Editing a minibinder against a DUF4258 protein

The surface this binder covered combined a hydrophobic patch with a stretch of polar and charged side chains, spread across helices, strands and loops. It belonged to a DUF4258 domain-containing protein from Gammaproteobacteria, and the 65-residue minibinder met it with its first and third helices.

Target sequence: MDENNQPIVTFPLQDKVAKQIIRDLASNQTHKVRFGQHAKQRMTERNVTIRQVFDVLKSANSYFTERPHLTPGGSWKCNLLGIAAGERIEVVIDLKECETEPNAYIVTVMVK

Starting binder: QAAGMTDGERFLLLLFDAESDDPEEFLREIRRLFPGWSADELASAERNVREDFRERAEFRAAKAA

A model of the two together, with the target as the first chain:
């Protein structure tokens, strides 16, 4: 029985499970979230803050515009869209090591 | 606002704004600022920092070319 409230990972990675992993990382394990340099550049150009991105990652109202799909490297890539501080923000996420030590790489951020 | 910034968010802000090219200098400061992190948390943060600084150097080199 899972006593630490971690998501139960099943494969292929279901949308619900992916959202649970993303929310847990953003809420409880932010040191396992890394921003790619392209994402940082986009955030600077569009005045998107780290808090706005994390609000999208944590929000129950955010939804996938690109569902998790398996990459050749064994990670799961997806796009999550939500609203933070009045902006529609889409976050492209590469979820790595979902079976063992989940961590996230933020590939890019787009303002819609 | 009532909502505060978590230690993880604070870490990412510091990393995001870091101007140094020296990851070891940054990591020394992180260890000082976040003494309550477990060994696993620190190991993950160190991996994050080293990969970020590596990618940062590559990105700057590509822009200078």
């Amino acid at each position: 029985m899972d006593e630490n409230n971690q998501p139960i990972v099943t494969f292929p990675l279901q949308d619900k499970v992916a959202k649970q992993i993303i929310r847990d990382l953003a809420s409880n394990q932010t040191h396992k979230v890394r921003f790619g340099q392209h994402a940082k550049q986009r955030m600077t150009e569009r005045n998107v803050t780290i808090r706005q991105v994390f609000d999208v990652l944590k929000s129950a109202n955010s939804y996938f515009t690109e569902r998790p799909h398996l990459t050749p490297g064994g990670s799961w890539k997806c796009n999550l869209l939500g609203i933070a501080a009045g902006e529609r923000i889409e976050v492209v996420i590469d979820l790595k090591e979902c079976e063992t030590e989940p961590n996230a790489y933020i590939v890019t951020v787009m303002v819609k | 606002q009532a909502a505060g910034m978590t230690d993880g968010e604070r870490f990412l802000l510091l990393l995001f704004d870091a101007e140094s090219d020296d990851p070891e200098e940054f990591l020394r400061e992180i260890r000082r600022l976040f003494p309550g992190w477990s060994a696993d948390e620190l190991a993950s943060a160190e991996r994050n920092v080293r990969e970020d600084f590596r990618e940062r150097a590559e990105f700057r080199a590509a822009k200078a070319a």

All structures were computed, and each verdict came from a predicted interface score, not a measured affinity. A script made each variant from the best design so far, against which it was judged. Throughout, edited residues are the binder's, and the residues they touch are the target's.

We began with L12V and F59W. Leu12 had rested on target Phe54, and Phe59 on target Gln37. The variant ranked higher and became the best design so far. Val12 now touched Thr30 and Phe35 as well as Phe54, while Trp59 spread across Gln37, His38 and Gln41. A compact branched side chain may have seated better, and the larger ring offered more surface, but neither edit was tested alone.

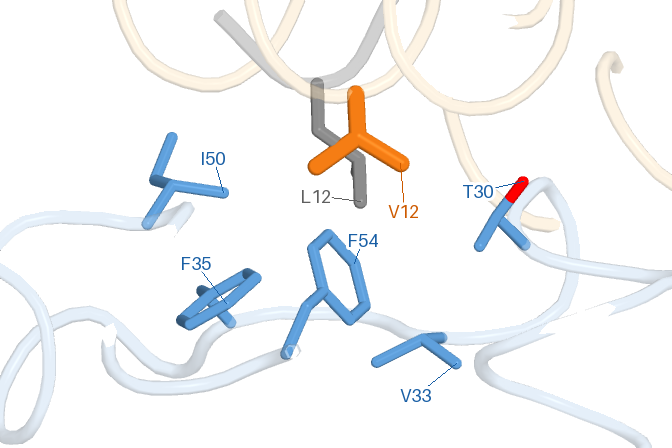
L12V beside target Thr30, Val33, Phe35, Ile50 and Phe54, with the old side chain gray, the new one orange and the target's residues blue. The close-ups each come from a single predicted structure, whose polar contacts are dashed; a bond that most other predictions lack is treated as absent in the text.

Next came F11I, L13G and F16N. Phe11 had lain against target His31, Leu13 against Ile50, and Phe16 against Phe35, Lys40, Met43 and Ile50. Together they were predicted to weaken binding greatly. Ile11 lost His31, Gly13 only grazed Ile50, and Asn16 kept just Phe35 and Lys40. Stripping so much hydrophobic surface from the first helix was the likely cost.

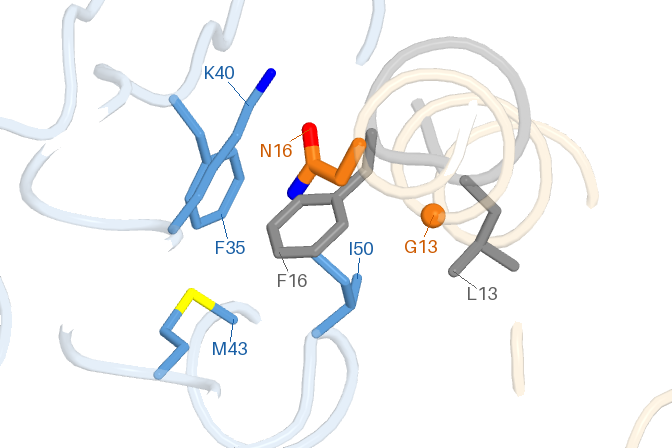
F16N and L13G with target Phe35, Lys40, Met43 and Ile50.

F11V and L13V shortened the residues on target His31 and Ile50, while R56F replaced an arginine that touched Gln37 and sat near the like charge of Lys40. This variant was far inferior by the score. It could not be placed reliably on the target, so its contacts offered no explanation.

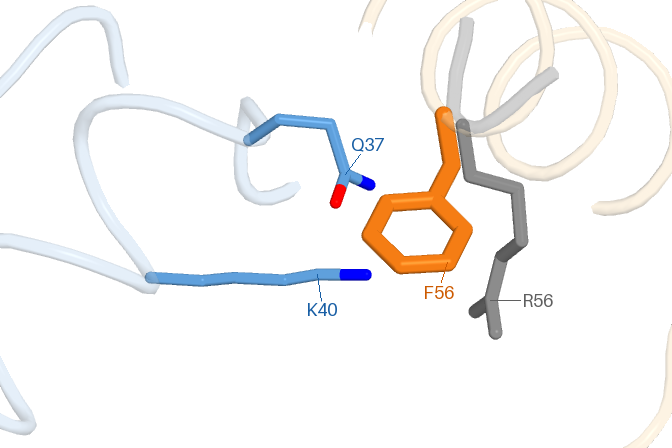
R56F near target Gln37 and Lys40, with the variant laid onto the earlier design's pose.

E9D, E41N and S44G followed. Glu9 had touched target Thr30 and formed a salt bridge with Lys58, Glu41 had brushed His31, and Ser44 had leaned on Lys32. The set was predicted to be harmful. Asp9 hydrogen-bonded to Thr30 and Asn41 to His31, but the Lys58 bridge and the Lys32 contact disappeared. Aspartate was probably too short for that bridge, and glycine may have loosened the helix.

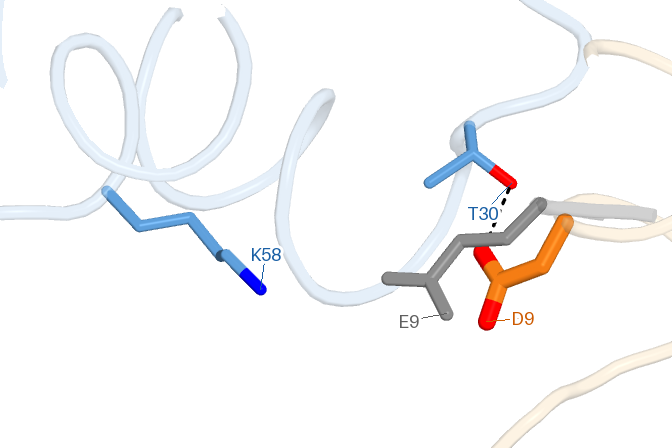
E9D with target Thr30 and Lys58.

A2Y and A3E altered the binder's opening loop, where Ala2 had no lasting contact and Ala3 skimmed target Arg51. The pair was predicted to be neutral. Tyr2 now skimmed Arg51 and Glu3 held nothing, suggesting that this end contributed little.

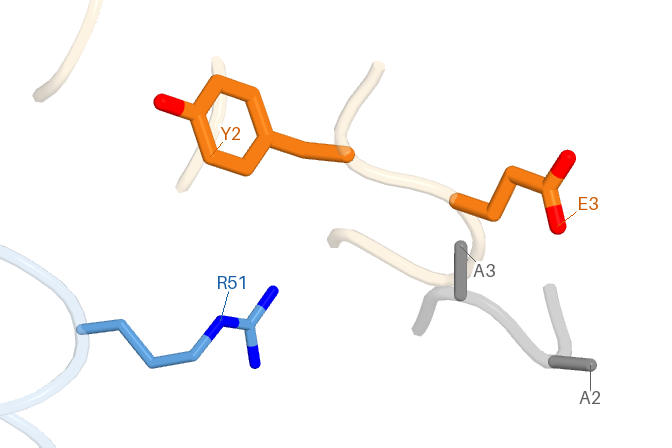
A2Y and A3E near target Arg51, with the old binder laid onto the new pose.

Another variant combined F16I, S44H and R56A, changing the ring on the target's hydrophobic patch, the serine on Lys32 and the arginine on Gln37. It ranked far lower, and no dependable bound arrangement emerged. Losing the ring was a plausible cause, though the other edits could have contributed.

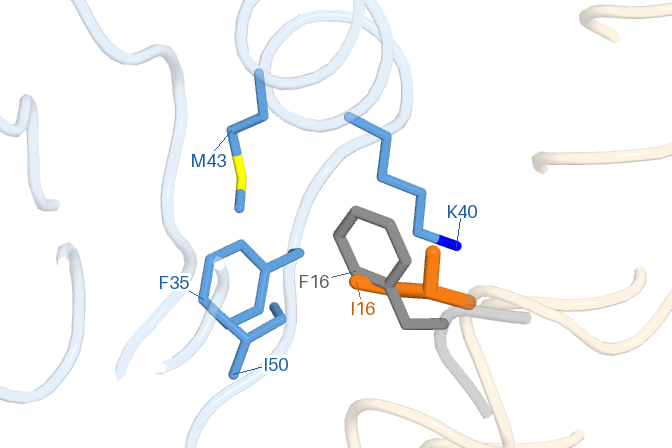
F16I with target Phe35, Lys40, Met43 and Ile50.

Then came G8A, A45V and D52T. Gly8 had grazed target Thr30 and His31, Ala45 had grazed His31, and Asp52 had made a hydrogen bond to Gln37 and a salt bridge with Lys40. The trio was predicted to be beneficial, and all three edits were carried forward. Ala8 settled on Thr30 and Val45 on His31, while Thr52 gave up both polar bonds. Binder Val12 also reached Ile50, and the backbone of binder Phe16 hydrogen-bonded to Lys40. Closer packing apparently made up for the lost bonds, although no single edit could be credited.

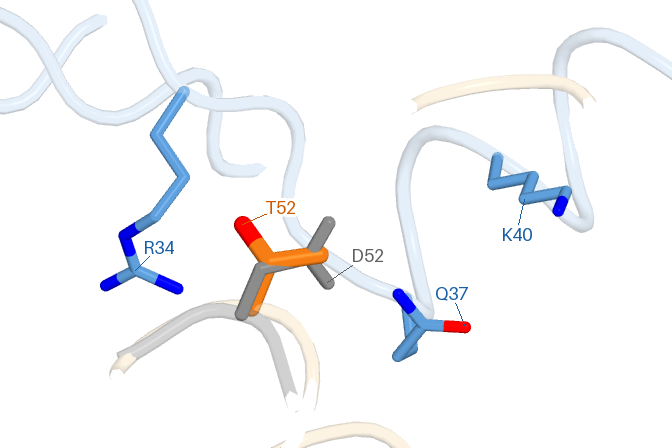
D52T with target Arg34, Gln37 and Lys40.

M5F and R54A changed two residues that had no steady hold on the target. The ranking hardly moved. Phe5 found target Arg51 and Ala54 stayed out of contact, so an extra peripheral contact seemed to add little.

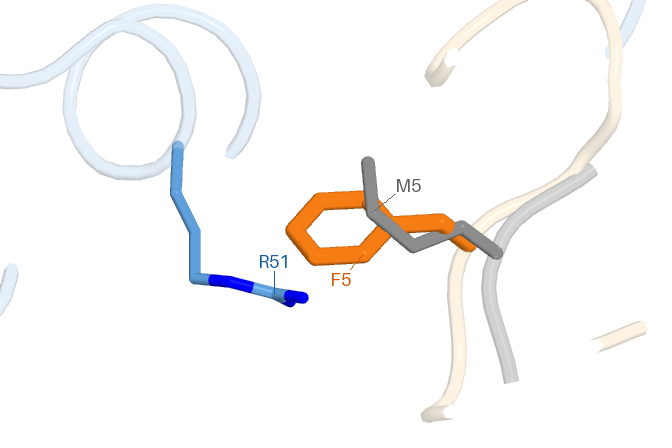
M5F near target Arg51.

M5F returned with A39P and L42M, again all at positions clear of the target. This combination was inferior by the score. Phe5 met target Arg51 as before, and the other two touched nothing. The contacts did not explain the drop, though proline might have disturbed the binder's third helix.

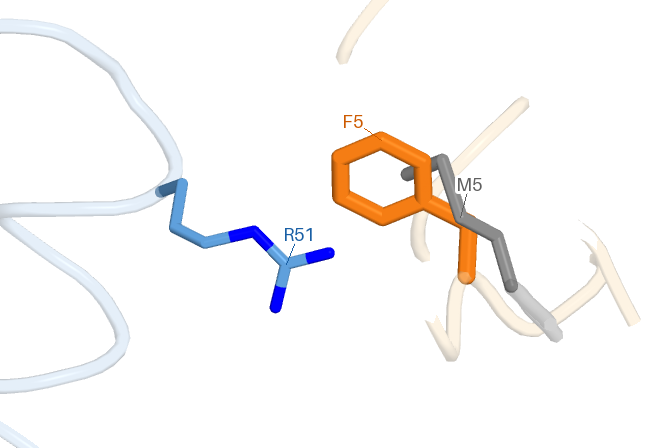
M5F and target Arg51.

A18V, S44D and E58R replaced an alanine that brushed target Lys40, the serine on Lys32 and a glutamate outside the interface. They were predicted to be harmless, but no improvement. Asp44 touched His31 and formed a salt bridge with Lys32, while Val18 and Arg58 made no stable contact. An exposed salt bridge may have barely repaid the cost of displacing water.

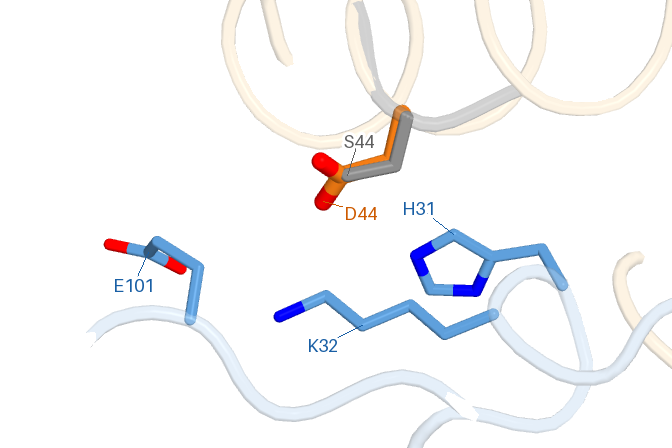
S44D with target His31, Lys32 and Glu101.

F11L and E41H changed the ring lying on target His31 and the glutamate grazing it, while R47Q removed the salt-bridge partner of Glu97. The prediction was strongly deleterious. His41 gained contact with His31, but Leu11 scarcely reached it and Gln47 scarcely reached Glu97. Binder Asn48 also lost its hydrogen bond to the His31 backbone. The missing charge pair was a reasonable suspect.

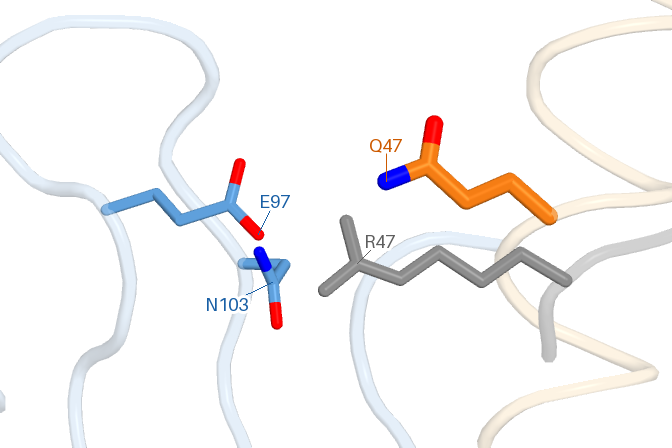
R47Q with target Glu97 and Asn103.

F11V and R47Y revisited the residues facing target His31 and Glu97. Predicted binding weakened sharply. Val11 lost His31, Tyr47 offered Glu97 an uncharged hydrogen bond, and binder Glu51 lost its salt bridge with Arg34. Tyrosine perhaps could not substitute for a positive charge, but the shorter residue at 11 may have shared the blame.

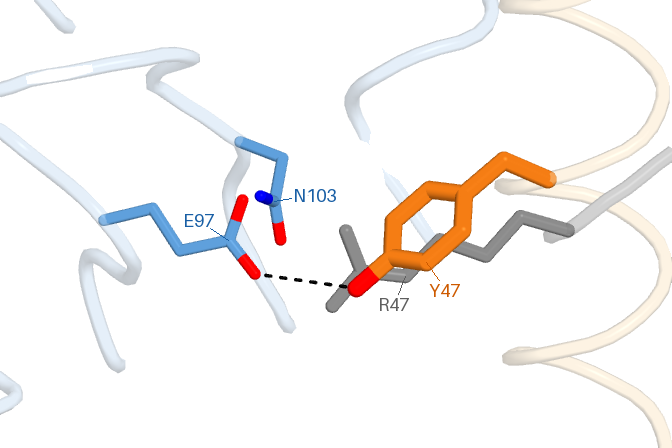
R47Y with target Glu97 and Asn103.

F16L, E51Q and W59E altered the ring on the target's hydrophobic patch, the glutamate paired with Arg34, and the tryptophan across Gln37, His38 and Gln41. The variant ranked far lower, with no trustworthy placement. Removing both rings and a charge together probably cost too much.

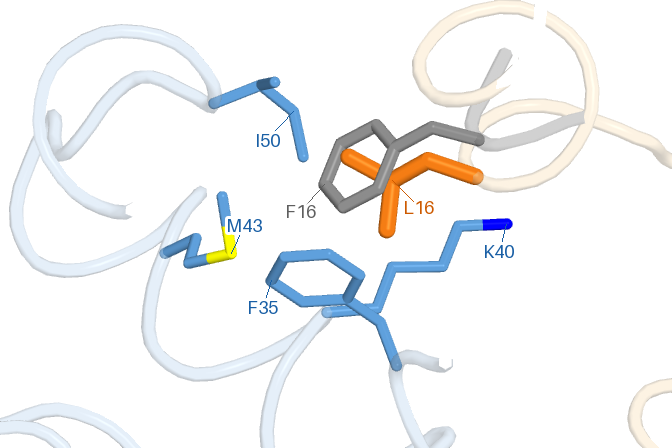
F16L with target Phe35, Lys40, Met43 and Ile50.

E25G, away from the interface in the second helix, was paired with S44D at the serine on target Lys32. The score was essentially unchanged. Gly25 touched nothing, and Asp44 again contacted His31 and bridged to Lys32 without evident benefit.

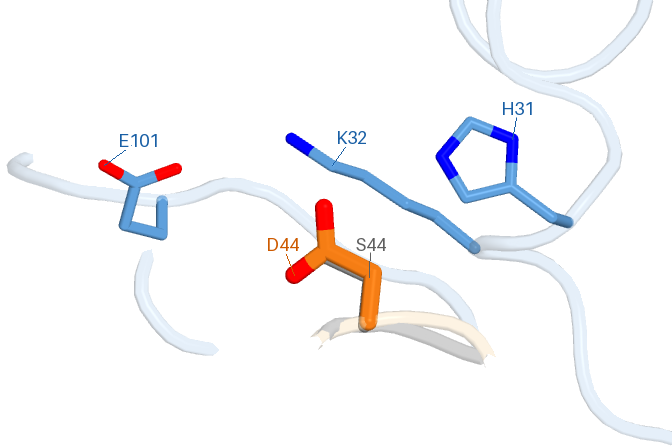
S44D beside target His31, Lys32 and Glu101.

L13F, T52V and W59Y came next. Leu13 had touched target Ile50, Thr52 had brushed Arg34 and Gln37, and Trp59 had covered Gln37, His38 and Gln41. The set was predicted to be very harmful. Phe13 kept Ile50, Val52 met Arg34, and Tyr59 kept Gln37 and hydrogen-bonded to Gln41 but lost His38. Binder Val12 left Phe35 and Ile50, and binder Glu9 lost Lys58, suggesting that the bulkier Phe13 may have displaced the first helix.

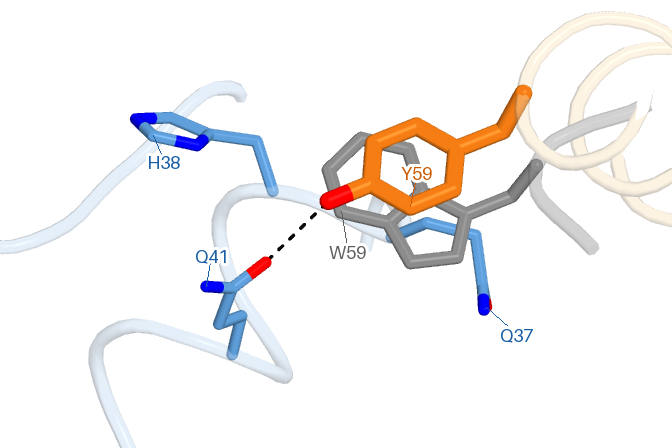
W59Y with target Gln37, His38 and Gln41.

M5F and E25G were then combined, both at positions without regular target contact. The result was far inferior by the score. Neither new residue held the target, yet the modelled binder shifted, and binder Arg47, Glu51 and Glu55 lost their salt bridges to Glu97 and Arg34. Each edit had been tolerated in other company, and the contacts did not explain the move.

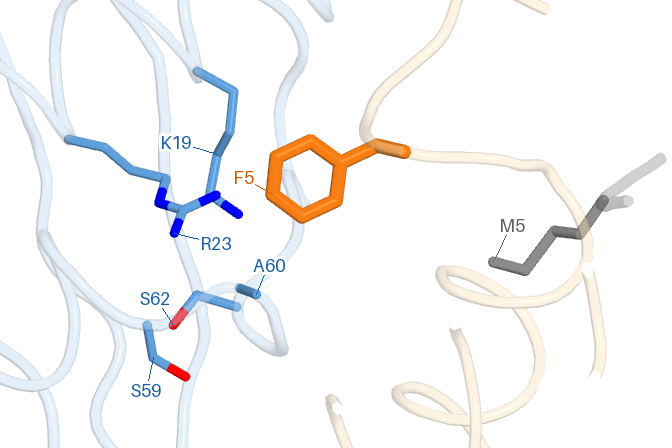
M5F with target Lys19, Arg23, Ser59, Ala60 and Ser62, with the old binder laid onto the new pose.

E9P, E41Q and E51M removed the glutamates that bridged to target Lys58, grazed His31 and bridged to Arg34, respectively. This variant ranked much lower. Pro9 still touched Thr30, Gln41 still grazed His31 and Met51 stayed on Arg34, but both bridges were gone, and a new one from binder Asp7 to Arg51 did not compensate. Lost charge pairing and a helical proline were both plausible causes.

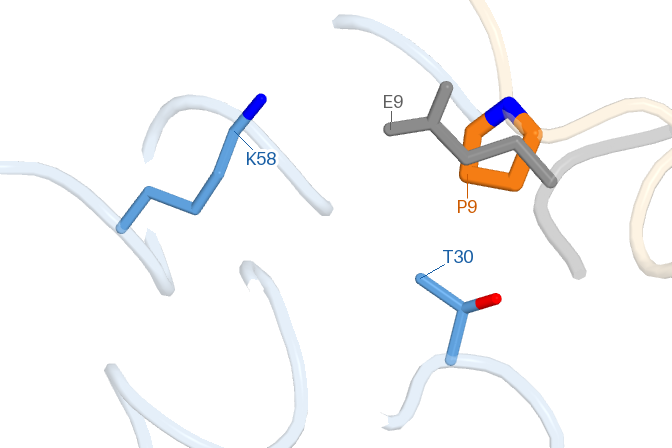
E9P with target Thr30 and Lys58.

M5F, L13A and S44D changed the free methionine, the leucine on target Ile50 and the serine on Lys32. The overall effect was predicted to be neutral. Phe5 met Arg51, and Asp44 touched Lys32 and hydrogen-bonded to His31, while both Ala13 and binder Val12 lost Ile50. Leucine at 13 thus appeared dispensable, at least with these companions.

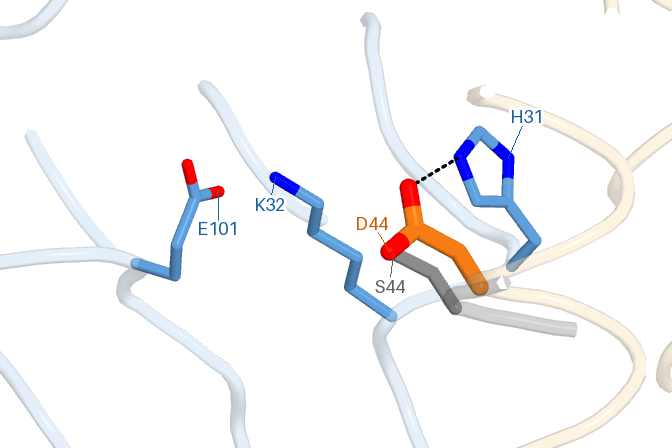
S44D near target His31, Lys32 and Glu101.

F11L, A18R and K63E replaced the ring on target His31 and residues that skimmed Lys40 and Gln41. The variant ranked about level with the best design so far. Leu11 kept His31, the other two remained marginal, and binder Glu19 gained a salt bridge with Lys40. Leucine could evidently serve here, which pointed toward R47Q or E41H as the trouble in the earlier F11L variant.

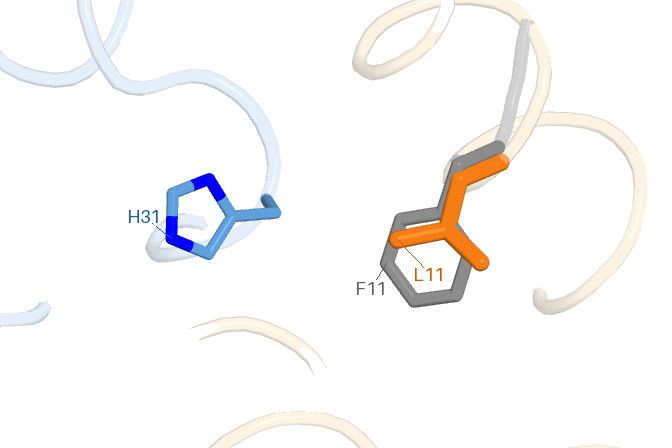
F11L with target His31.

The best design overall carried G8A, L12V, A45V, D52T and F59W. It ranked far higher than the start, with a confidently predicted interface.

Final binder: QAAGMTDAERFVLLLFDAESDDPEEFLREIRRLFPGWSADELASVERNVRETFRERAEWRAAKAA

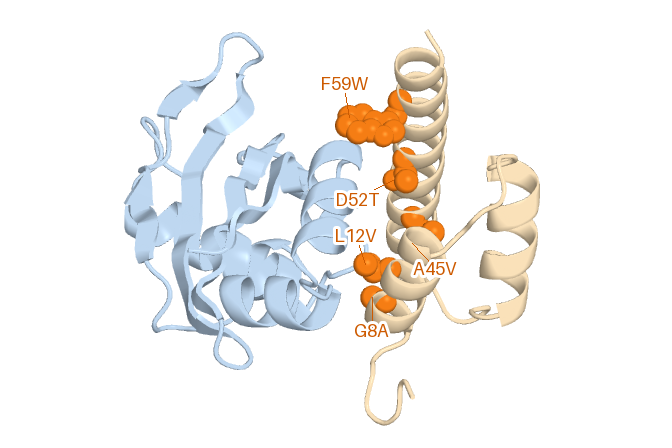
The final complex, with the target pale blue, the binder pale orange and the side chains that differ from the start as orange spheres.

What did this target want? The predictions favored hydrophobic packing from the binder's first helix: alanine at 8 against target Thr30, phenylalanine or leucine at 11 against His31, valine at 12 toward Phe35, Ile50 and Phe54, and phenylalanine at 16 over Phe35, Met43 and Ile50. On the third helix, they favored valine at 45 against His31 and a broad tryptophan at 59 across Gln37, His38 and Gln41, with threonine accepted at 52.

They also favored complementary charges: binder Glu9 for target Lys58, Arg47 for Glu97, and Glu51 and Glu55 for Arg34. Binder Asn48 and Glu55 supplied hydrogen bonds to the target backbone, though neither was ever edited. Extra contacts from positions 5 and 44 brought no clear gain. The changes to avoid were replacing Phe16, removing the salt bridges at 9, 47 or 51, shrinking Trp59 and putting proline in a helix, with the caution that each was seen only alongside other edits.